Scientist: The target is bacterial ATP synthase subunit delta, with this sequence: MKKITAKQYATSLYQAIKEAEGDEQKQKIRNFLEVVKKRKDLKLLKKIFISFTEVYQKEEGILKAEVTFSRDLNSKIKEEVKNWLKDYTGRTATVEEKIDESILGGVIVKFEDTILDASLKNSLKRLQSSLLK

The starting design is a 67-residue minibinder: QEEEEEEEKVERMEKEMADLLTYNEDMSFEEIVEKFERAIEIFFEFEAFLREMEERERRRRRKKKKQ

Predicted complex (target, then binder):
């Protein structure tokens, strides 16, 4: 049998509990520890916990953004929004797309407590770029 | 005052966490489960606390930029 590493255990723990809350979460943690006990790996628990915090921080470091388009736009524009968000926030973003024809052209970006109306910002950005040339 | 309370909370969480991650051969499996569960709970509380502090700092920087 191949040895299970602390990181492999930690990844399994994270996957098991990432969508669980309260008593369900406790039950999943217990079930996980039963597996570790069966494999006689309880001596790894401190390392497993540390690895779990690293996995959690990596996964939760991804910014969840809601992006509203006035029209259905192609994937290239979606990538530009992701790149812009990474430059603006310093974080990698996952984008949830919405379409709202009532906005005046372009894109509205919402992340955490910040709302950016890129439709106006895009207009200013284009003008600034043409003036710099 | 609020900043002092936050620092005290972080210090308490760190001390409790260090204790919860200490296991010995005399512990029953039930004790180990309780300690590990509690450590995860404290970690989630700590992460939520740090994320709130980061959000407050971002709002402060945006307000300074508008001036």
């Amino acid at each position: 049998m191949k040895k299970i590493t602390a990181k492999q255990y930690a990844t399994s723990l994270y996957q098991a509990i990432k969508e669980a809350e309260g008593d369900e979460q406790k039950q999943k943690i217990r079930n996980f520890l039963e597996v570790v006990k069966k494999r006689k790996d309880l001596k790894l628990l401190k390392k497993i916990f540390i690895s779990f915090t690293e996995v959690y921080q990596k996964e939760e470091g991804i910014l969840k953004a809601e992006v509203t388009f006035s029209r259905d736009l192609n994937s290239k524009i979606k990538e530009e929004v992701k790149n812009w968000l990474k430059d603006y926030t310093g974080r990698t973003a996952t984008v949830e797309e919405k379409i709202d024809e009532s906005i005046l052209g372009g894109v509205i970006v919402k992340f955490e407590d910040t709302i950016l109306d890129a439709s106006l910002k895009n207009s200013l950005k284009r003008l600034q770029s043409s003036l710099l040339k | 005052q609020e900043e002092e309370e936050e620092e005290e909370k972080v210090e308490r969480m760190e001390k409790e966490m260090a204790d919860l991650l200490t296991y010995n051969e005399d512990m029953s499996f039930e004790e180990i489960v309780e300690k590990f569960e509690r450590a995860i709970e404290i970690f989630f509380e700590f992460e939520a606390f740090l994320r709130e502090m980061e959000e407050r700092e971002r709002r402060r920087r945006r307000k300074k930029k508008k001036q």

How does it sit on the target?

Colleague: All the structures and outcomes here are computed, not measured. The binder's second helix lays Phe29, Val33, Phe36, Ile40, Phe43 and Phe44 along a largely hydrophobic surface that includes target Ile29, Leu33, Leu45, Phe49, Phe52 and Tyr56. Met17 and Leu21, from the binder's first helix, also rest on target Phe49. Binder Glu30 and Glu41 form salt bridges with target Arg30 and Lys26, respectively.

Scientist: Would Tyr23→Trp + Phe44→Ser strengthen how the binder grips the target?

Colleague: No, the predicted grip is far weaker, so the starting design remains the incumbent. Binder Tyr23, in the loop, touches target Leu45, while Phe44 covers target Ile17, Gln25, Phe52 and Tyr56. The variant has no reliable placement. A small polar serine probably leaves that patch uncovered, though the tryptophan may also contribute.

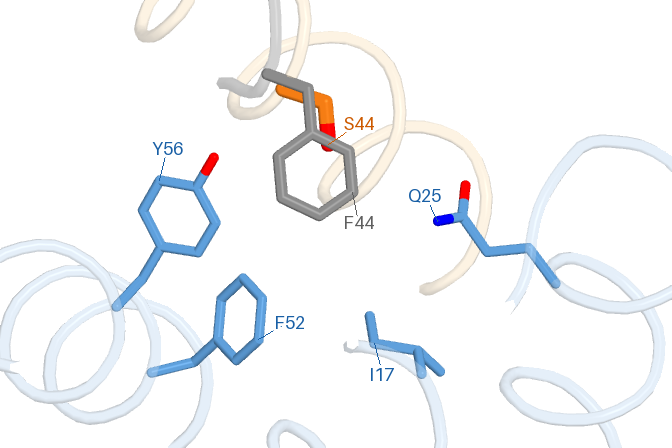
Phe44→Ser is overlaid on the earlier pose, with the old side chain gray, the new one orange, and target Ile17, Gln25, Phe52 and Tyr56 blue. In every panel, a dashed line is a polar contact in that particular model; some don't hold up in repeat predictions, and the text doesn't count them.

Scientist: Rate Val33→Ile + Phe36→Leu as positive, negative, or null for affinity.

Colleague: Negative, by prediction, so neither stays. Binder Ile33 keeps target Leu33 and adds Arg30, but binder Leu36 loses the ring's contacts with target Leu13 and Phe49. Leucine may be too small to span this hollow, although the step doesn't separate the changes.

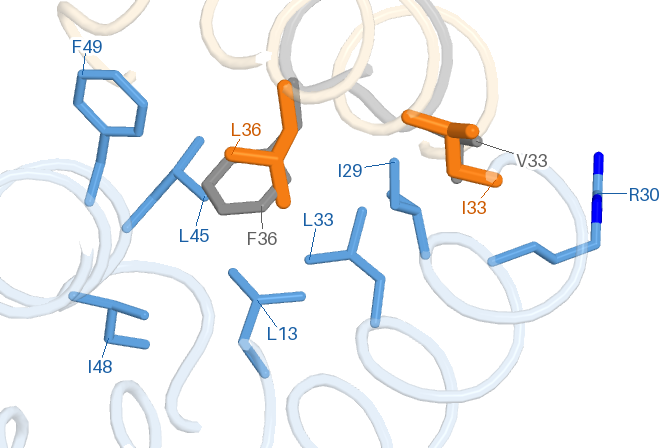
Val33→Ile + Phe36→Leu is shown among target Leu13, Ile29, Arg30, Leu33, Leu45 and Phe49.

Scientist: Comment on whether Glu25→Asp + Glu55→Ala favours or disfavours binding.

Colleague: It is predicted to do neither, and the incumbent stands. Binder position 25, in the loop, and position 55, on the second helix, have no lasting target contact before or after, which probably explains the tolerance.

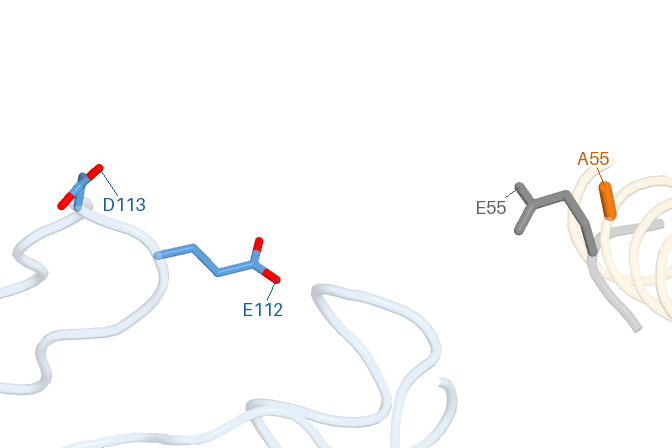
Glu55→Ala is shown with target Glu112 and Asp113.

Scientist: Assess whether Phe36→Arg + Phe43→Val damages binding.

Colleague: It does; predicted binding suffers badly, and the pair is dropped. Both original rings touch target Phe49, and binder Phe43 also meets target Phe52, Thr53 and Tyr56. No dependable bound arrangement emerges for the variant. Putting a charge among hydrophobic residues while shrinking another anchor is a plausible cause.

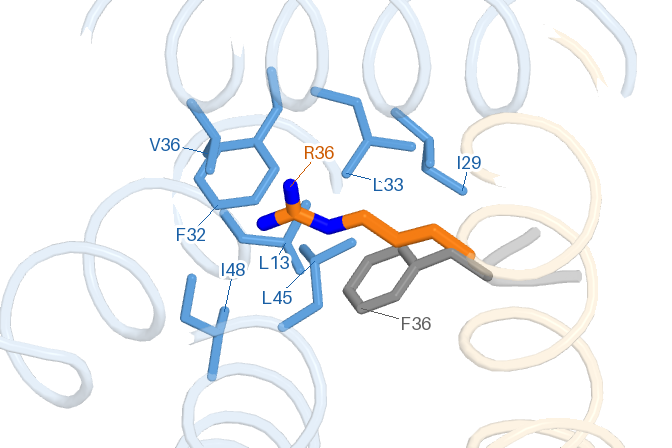
Phe36→Arg is overlaid on the earlier pose beside target Leu13, Ile29, Leu33 and Leu45.

Scientist: Would ordering Phe43→Met + Glu47→Tyr give me a better binder than I have now?

Colleague: No, an equivalent one is expected, so the incumbent stays. The binder shifts, but its Met43 touches the same residues as the ring, suggesting a flexible hydrophobic chain can substitute. Binder Tyr47, like the glutamate, lies against target Tyr56 and hydrogen-bonds to target Gln57.

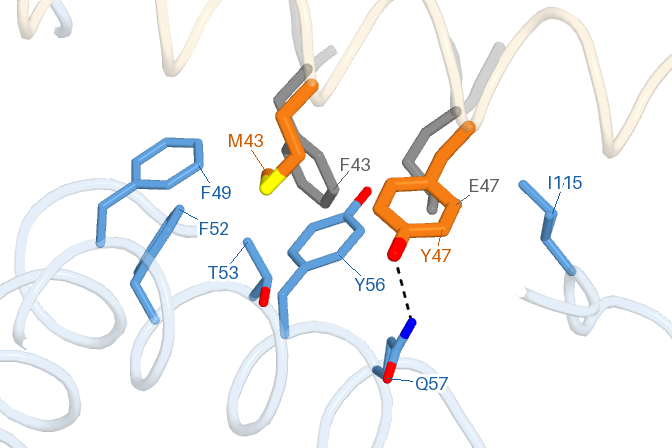
Phe43→Met + Glu47→Tyr is shown near target Phe49, Phe52, Thr53, Tyr56 and Gln57, with the old binder overlaid on the new pose.

Scientist: Would swapping the incumbent for the Phe36→Tyr + Phe43→Tyr variant improve our hit?

Colleague: Yes, a predicted improvement, and it becomes the incumbent. Binder Tyr36 gives up target Leu13 and Ile29 but keeps Leu33, Leu45 and Phe49, hydrogen-bonding to the backbone of target Leu45 and Phe49. Binder Tyr43 loses target Phe52 but hydrogen-bonds to target Gln57 and the Thr53 backbone. The hydroxyls seem to add polar anchoring to aromatic packing, though neither change can take sole credit.

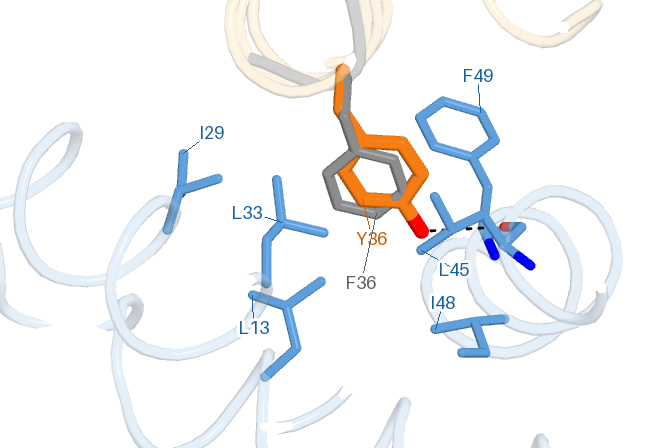
Phe36→Tyr is shown among target Leu13, Ile29, Leu33, Leu45 and Phe49.

Scientist: Would Glu41→Ser + Leu50→Tyr strengthen the grip?

Colleague: No, the modelled grip weakens, so both are discarded. Neither of these second-helix positions holds a steady target contact in the current incumbent or the variant, so the contacts don't explain the loss.

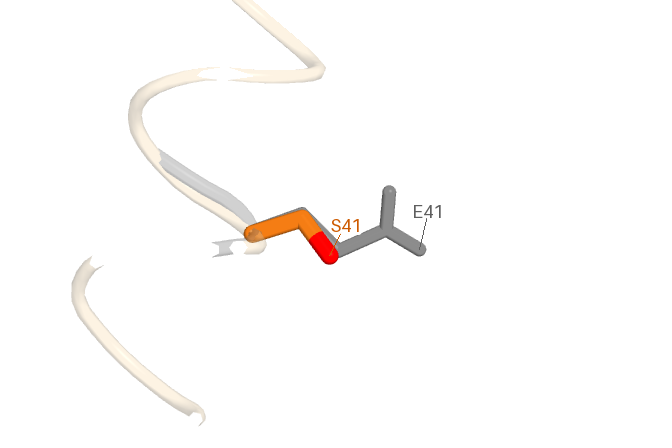
Glu41→Ser is shown with no target residue close enough to draw.

Scientist: How would you rate Tyr36→Thr + Ile40→Trp for affinity?

Colleague: Strongly negative, going by the prediction, and the incumbent holds. Binder Tyr36 supplies packing and backbone hydrogen bonds, while binder Ile40, a turn away, sits against target Ile29 and Phe49. The variant cannot be placed with confidence. Threonine is probably too short to replace the tyrosine, and tryptophan may crowd the isoleucine's space.

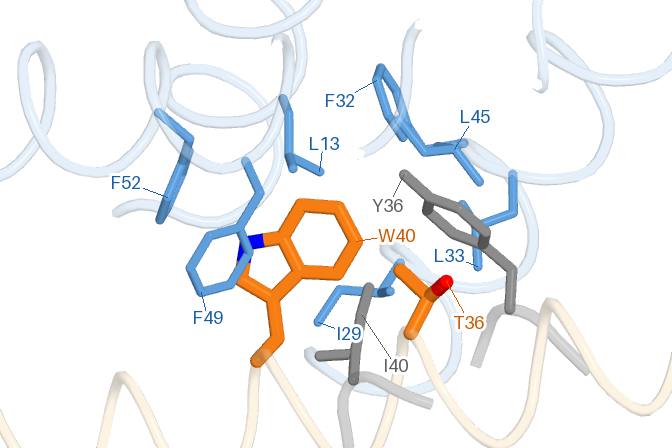
Tyr36→Thr + Ile40→Trp is shown among target Leu13, Ile29, Leu33, Leu45, Phe49 and Phe52.

Scientist: Does Phe29→Trp + Glu41→Ser favour or disfavour binding?

Colleague: Neither, as computed, so it isn't adopted. Binder Trp29 keeps the contacts with target Leu33, Glu34, Lys37 and Leu42 and adds a hydrogen bond to that glutamate, so the site apparently accommodates a larger ring. Binder position 41 stays out of steady contact.

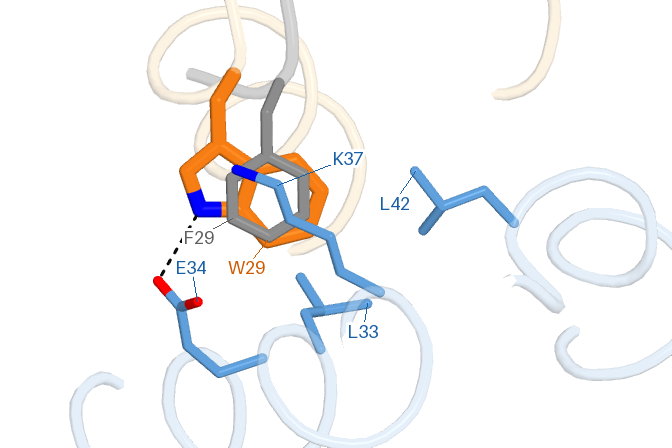
Phe29→Trp is shown beside target Leu33, Glu34, Lys37 and Leu42.

Scientist: Assess whether Leu21→Tyr + Tyr43→Asn damages binding.

Colleague: It does; modelled binding falls sharply, and neither change is kept. In a shifted pose, binder Tyr21 reaches target Lys46 and Ile50 as well as Phe49. Binder Asn43 retains only target Phe49, losing the packing against Thr53 and Tyr56 and the tyrosine's hydrogen bonds. Binder Phe29 also leaves target Leu42. Asparagine seems too short here, though the bulkier residue at 21 could share the blame.

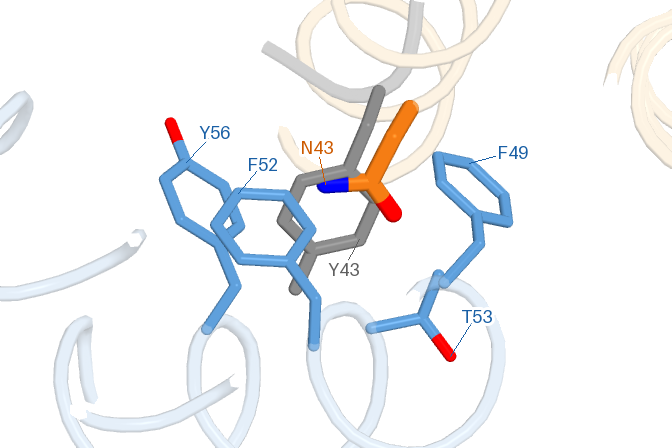
Tyr43→Asn is shown near target Phe49, Phe52, Thr53 and Tyr56, with the old binder overlaid on the new pose.

Scientist: Would ordering Met17→Tyr + Glu37→Trp give me a better binder?

Colleague: No, a far worse one is predicted, so the incumbent stays. Binder Tyr17 still touches target Phe49, and binder Trp37, on the second helix, meets target Lys26 and Ile29 just as the glutamate does. The pose shifts, perhaps to make room for the added bulk, but the contacts don't account for so large a loss.

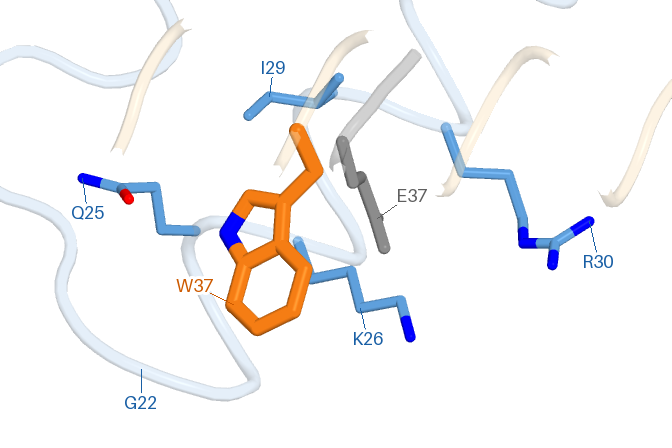
Glu37→Trp is shown near target Gln25, Lys26, Ile29 and Arg30.

Scientist: Would swapping the incumbent for Phe29→Glu + Ile32→Asn improve our hit?

Colleague: No, it is a large predicted setback, and is set aside. Binder Phe29 covers target Leu33, Glu34, Lys37 and Leu42, whereas nearby binder Ile32 only grazes target Leu45. The variant finds no trustworthy pose. Glutamate probably sacrifices the ring's packing and may repel target Glu34, while asparagine could weaken the binder's own helix.

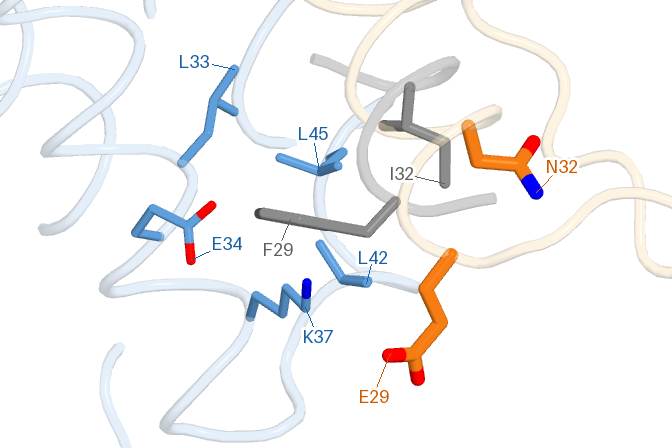
Phe29→Glu + Ile32→Asn is shown with target Leu33, Glu34, Lys37, Leu42 and Leu45.

Scientist: Would Glu37→Ile + Glu57→Arg strengthen the grip?

Colleague: Yes, predicted binding strengthens, and this variant becomes the incumbent. Binder Ile37 keeps the contacts with target Lys26 and Ile29, and the salt bridge from binder Glu41 to that lysine returns. A compact hydrophobic side chain may suit target Ile29 and the lysine's carbon chain better than glutamate or bulky tryptophan. Binder position 57, farther along the helix, has no persistent contact either way, but a contribution from it can't be excluded.

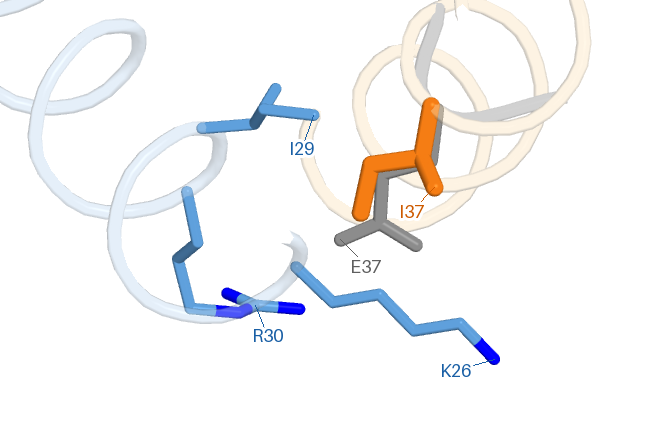
Glu37→Ile is shown beside target Lys26, Ile29 and Arg30.

Scientist: Rate Phe29→Tyr + Tyr43→Phe for affinity.

Colleague: Most likely null, by prediction, leaving the incumbent in place. Binder Tyr29 preserves the ring's packing and adds hydrogen bonds to target Glu34 and the backbone of target Leu33 and Glu34. Binder Phe43 picks up target Phe52 but forfeits the hydrogen bonds to target Thr53 and Gln57. The effects may cancel, or both may be small.

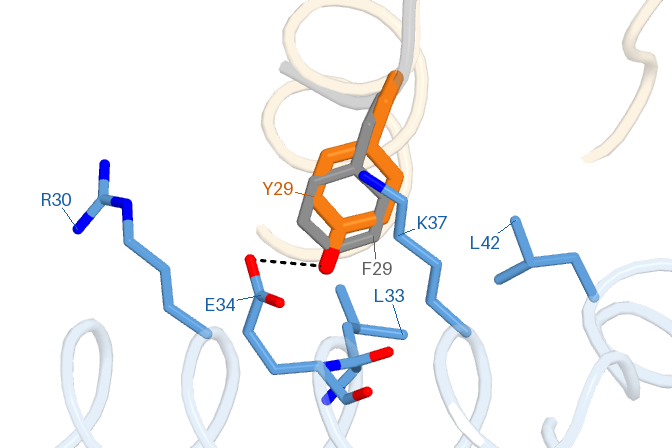
Phe29→Tyr is shown with target Arg30, Leu33, Glu34, Lys37 and Leu42.

Scientist: Comment on whether Phe44→Arg + Leu50→Tyr favours or disfavours binding.

Colleague: It strongly disfavours predicted binding, so neither stays. Binder Phe44 rests on target Phe52 and Tyr56. The arginine loses Phe52, while hydrogen-bonding to target Gln25, Tyr56 and the backbone of Ile17, Lys18 and Ala20. The salt bridge to target Lys26 also disappears. The new bonds may not repay the cost of putting a charge on an aromatic patch. Binder Tyr50 makes no steady contact, but it appears in an earlier losing step too, so it may contribute.

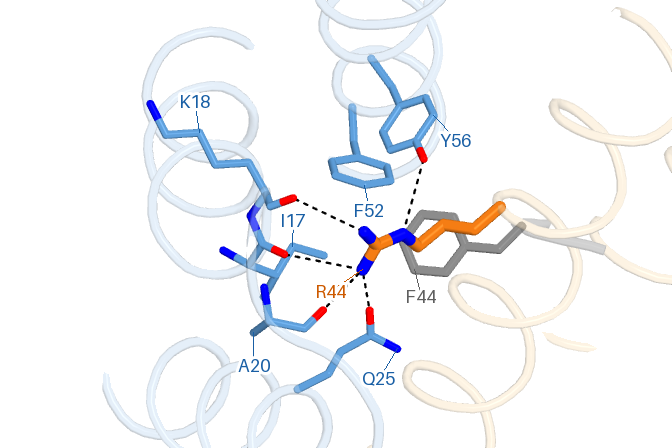
Phe44→Arg is shown among target Ile17, Lys18, Ala20, Gln25, Phe52 and Tyr56.

Scientist: Does Phe29→Trp + Glu54→Val damage binding?

Colleague: It doesn't; computed binding is stable, and the incumbent remains. Binder Trp29 again keeps the ring's contacts and hydrogen-bonds to target Glu34. Binder Val54, on the second helix, just brushes target Leu116, where the glutamate has no steady partner. As the pose shifts, binder Glu14 gains a salt bridge with target Arg126, but binder Glu47 loses its hydrogen bond to target Gln57. These trades seem to balance.

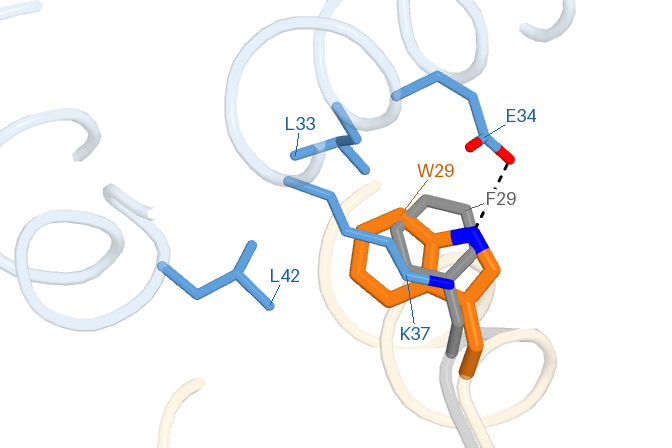
Phe29→Trp is shown beside target Leu33, Glu34, Lys37 and Leu42, with the old binder overlaid on the new pose.

Scientist: Which design comes out best overall?

Colleague: The one carrying Phe36→Tyr + Glu37→Ile + Phe43→Tyr + Glu57→Arg: QEEEEEEEKVERMEKEMADLLTYNEDMSFEEIVEKYIRAIEIYFEFEAFLREMEERRRRRRRKKKKQ

It is predicted to bind better than the start, with a confidently modelled interface.

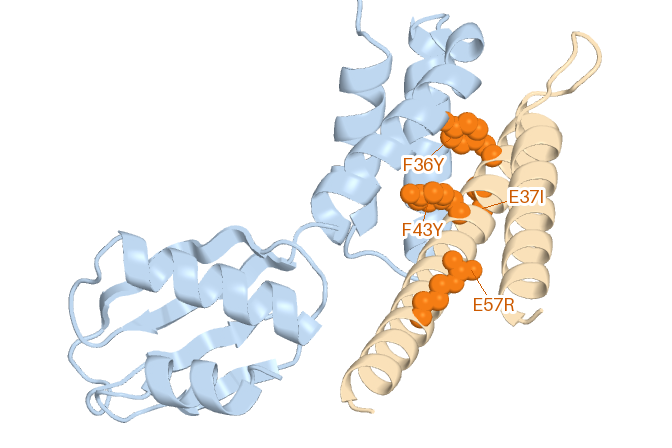
The whole final complex is shown with the target pale blue, the binder pale orange, and the side chains that differ from the start as orange spheres.

Scientist: So what does this target want from a binder?

Colleague: The predictions favour a hydrophobic helical face built on binder positions 29, 36, 40, 43 and 44, with target Phe49 at its centre. Position 29 accepts phenylalanine, tyrosine or tryptophan. Position 36 favours an aromatic ring, with tyrosine able to bond to the target's backbone. Position 43 carries tyrosine in the best design, though phenylalanine and methionine also appear workable. Keep isoleucine at 40 and phenylalanine at 44, with a compact hydrophobic residue at 37 and glutamates at 30 and 41 facing target Arg30 and Lys26.

The predictions disfavour charges at binder positions 29, 36 and 44, small side chains at 36, 43 and 44, and tryptophan at 37 or 40. Added hydrogen bonds alone promise no gain. Since every step pairs two changes, each of these preferences is an inference.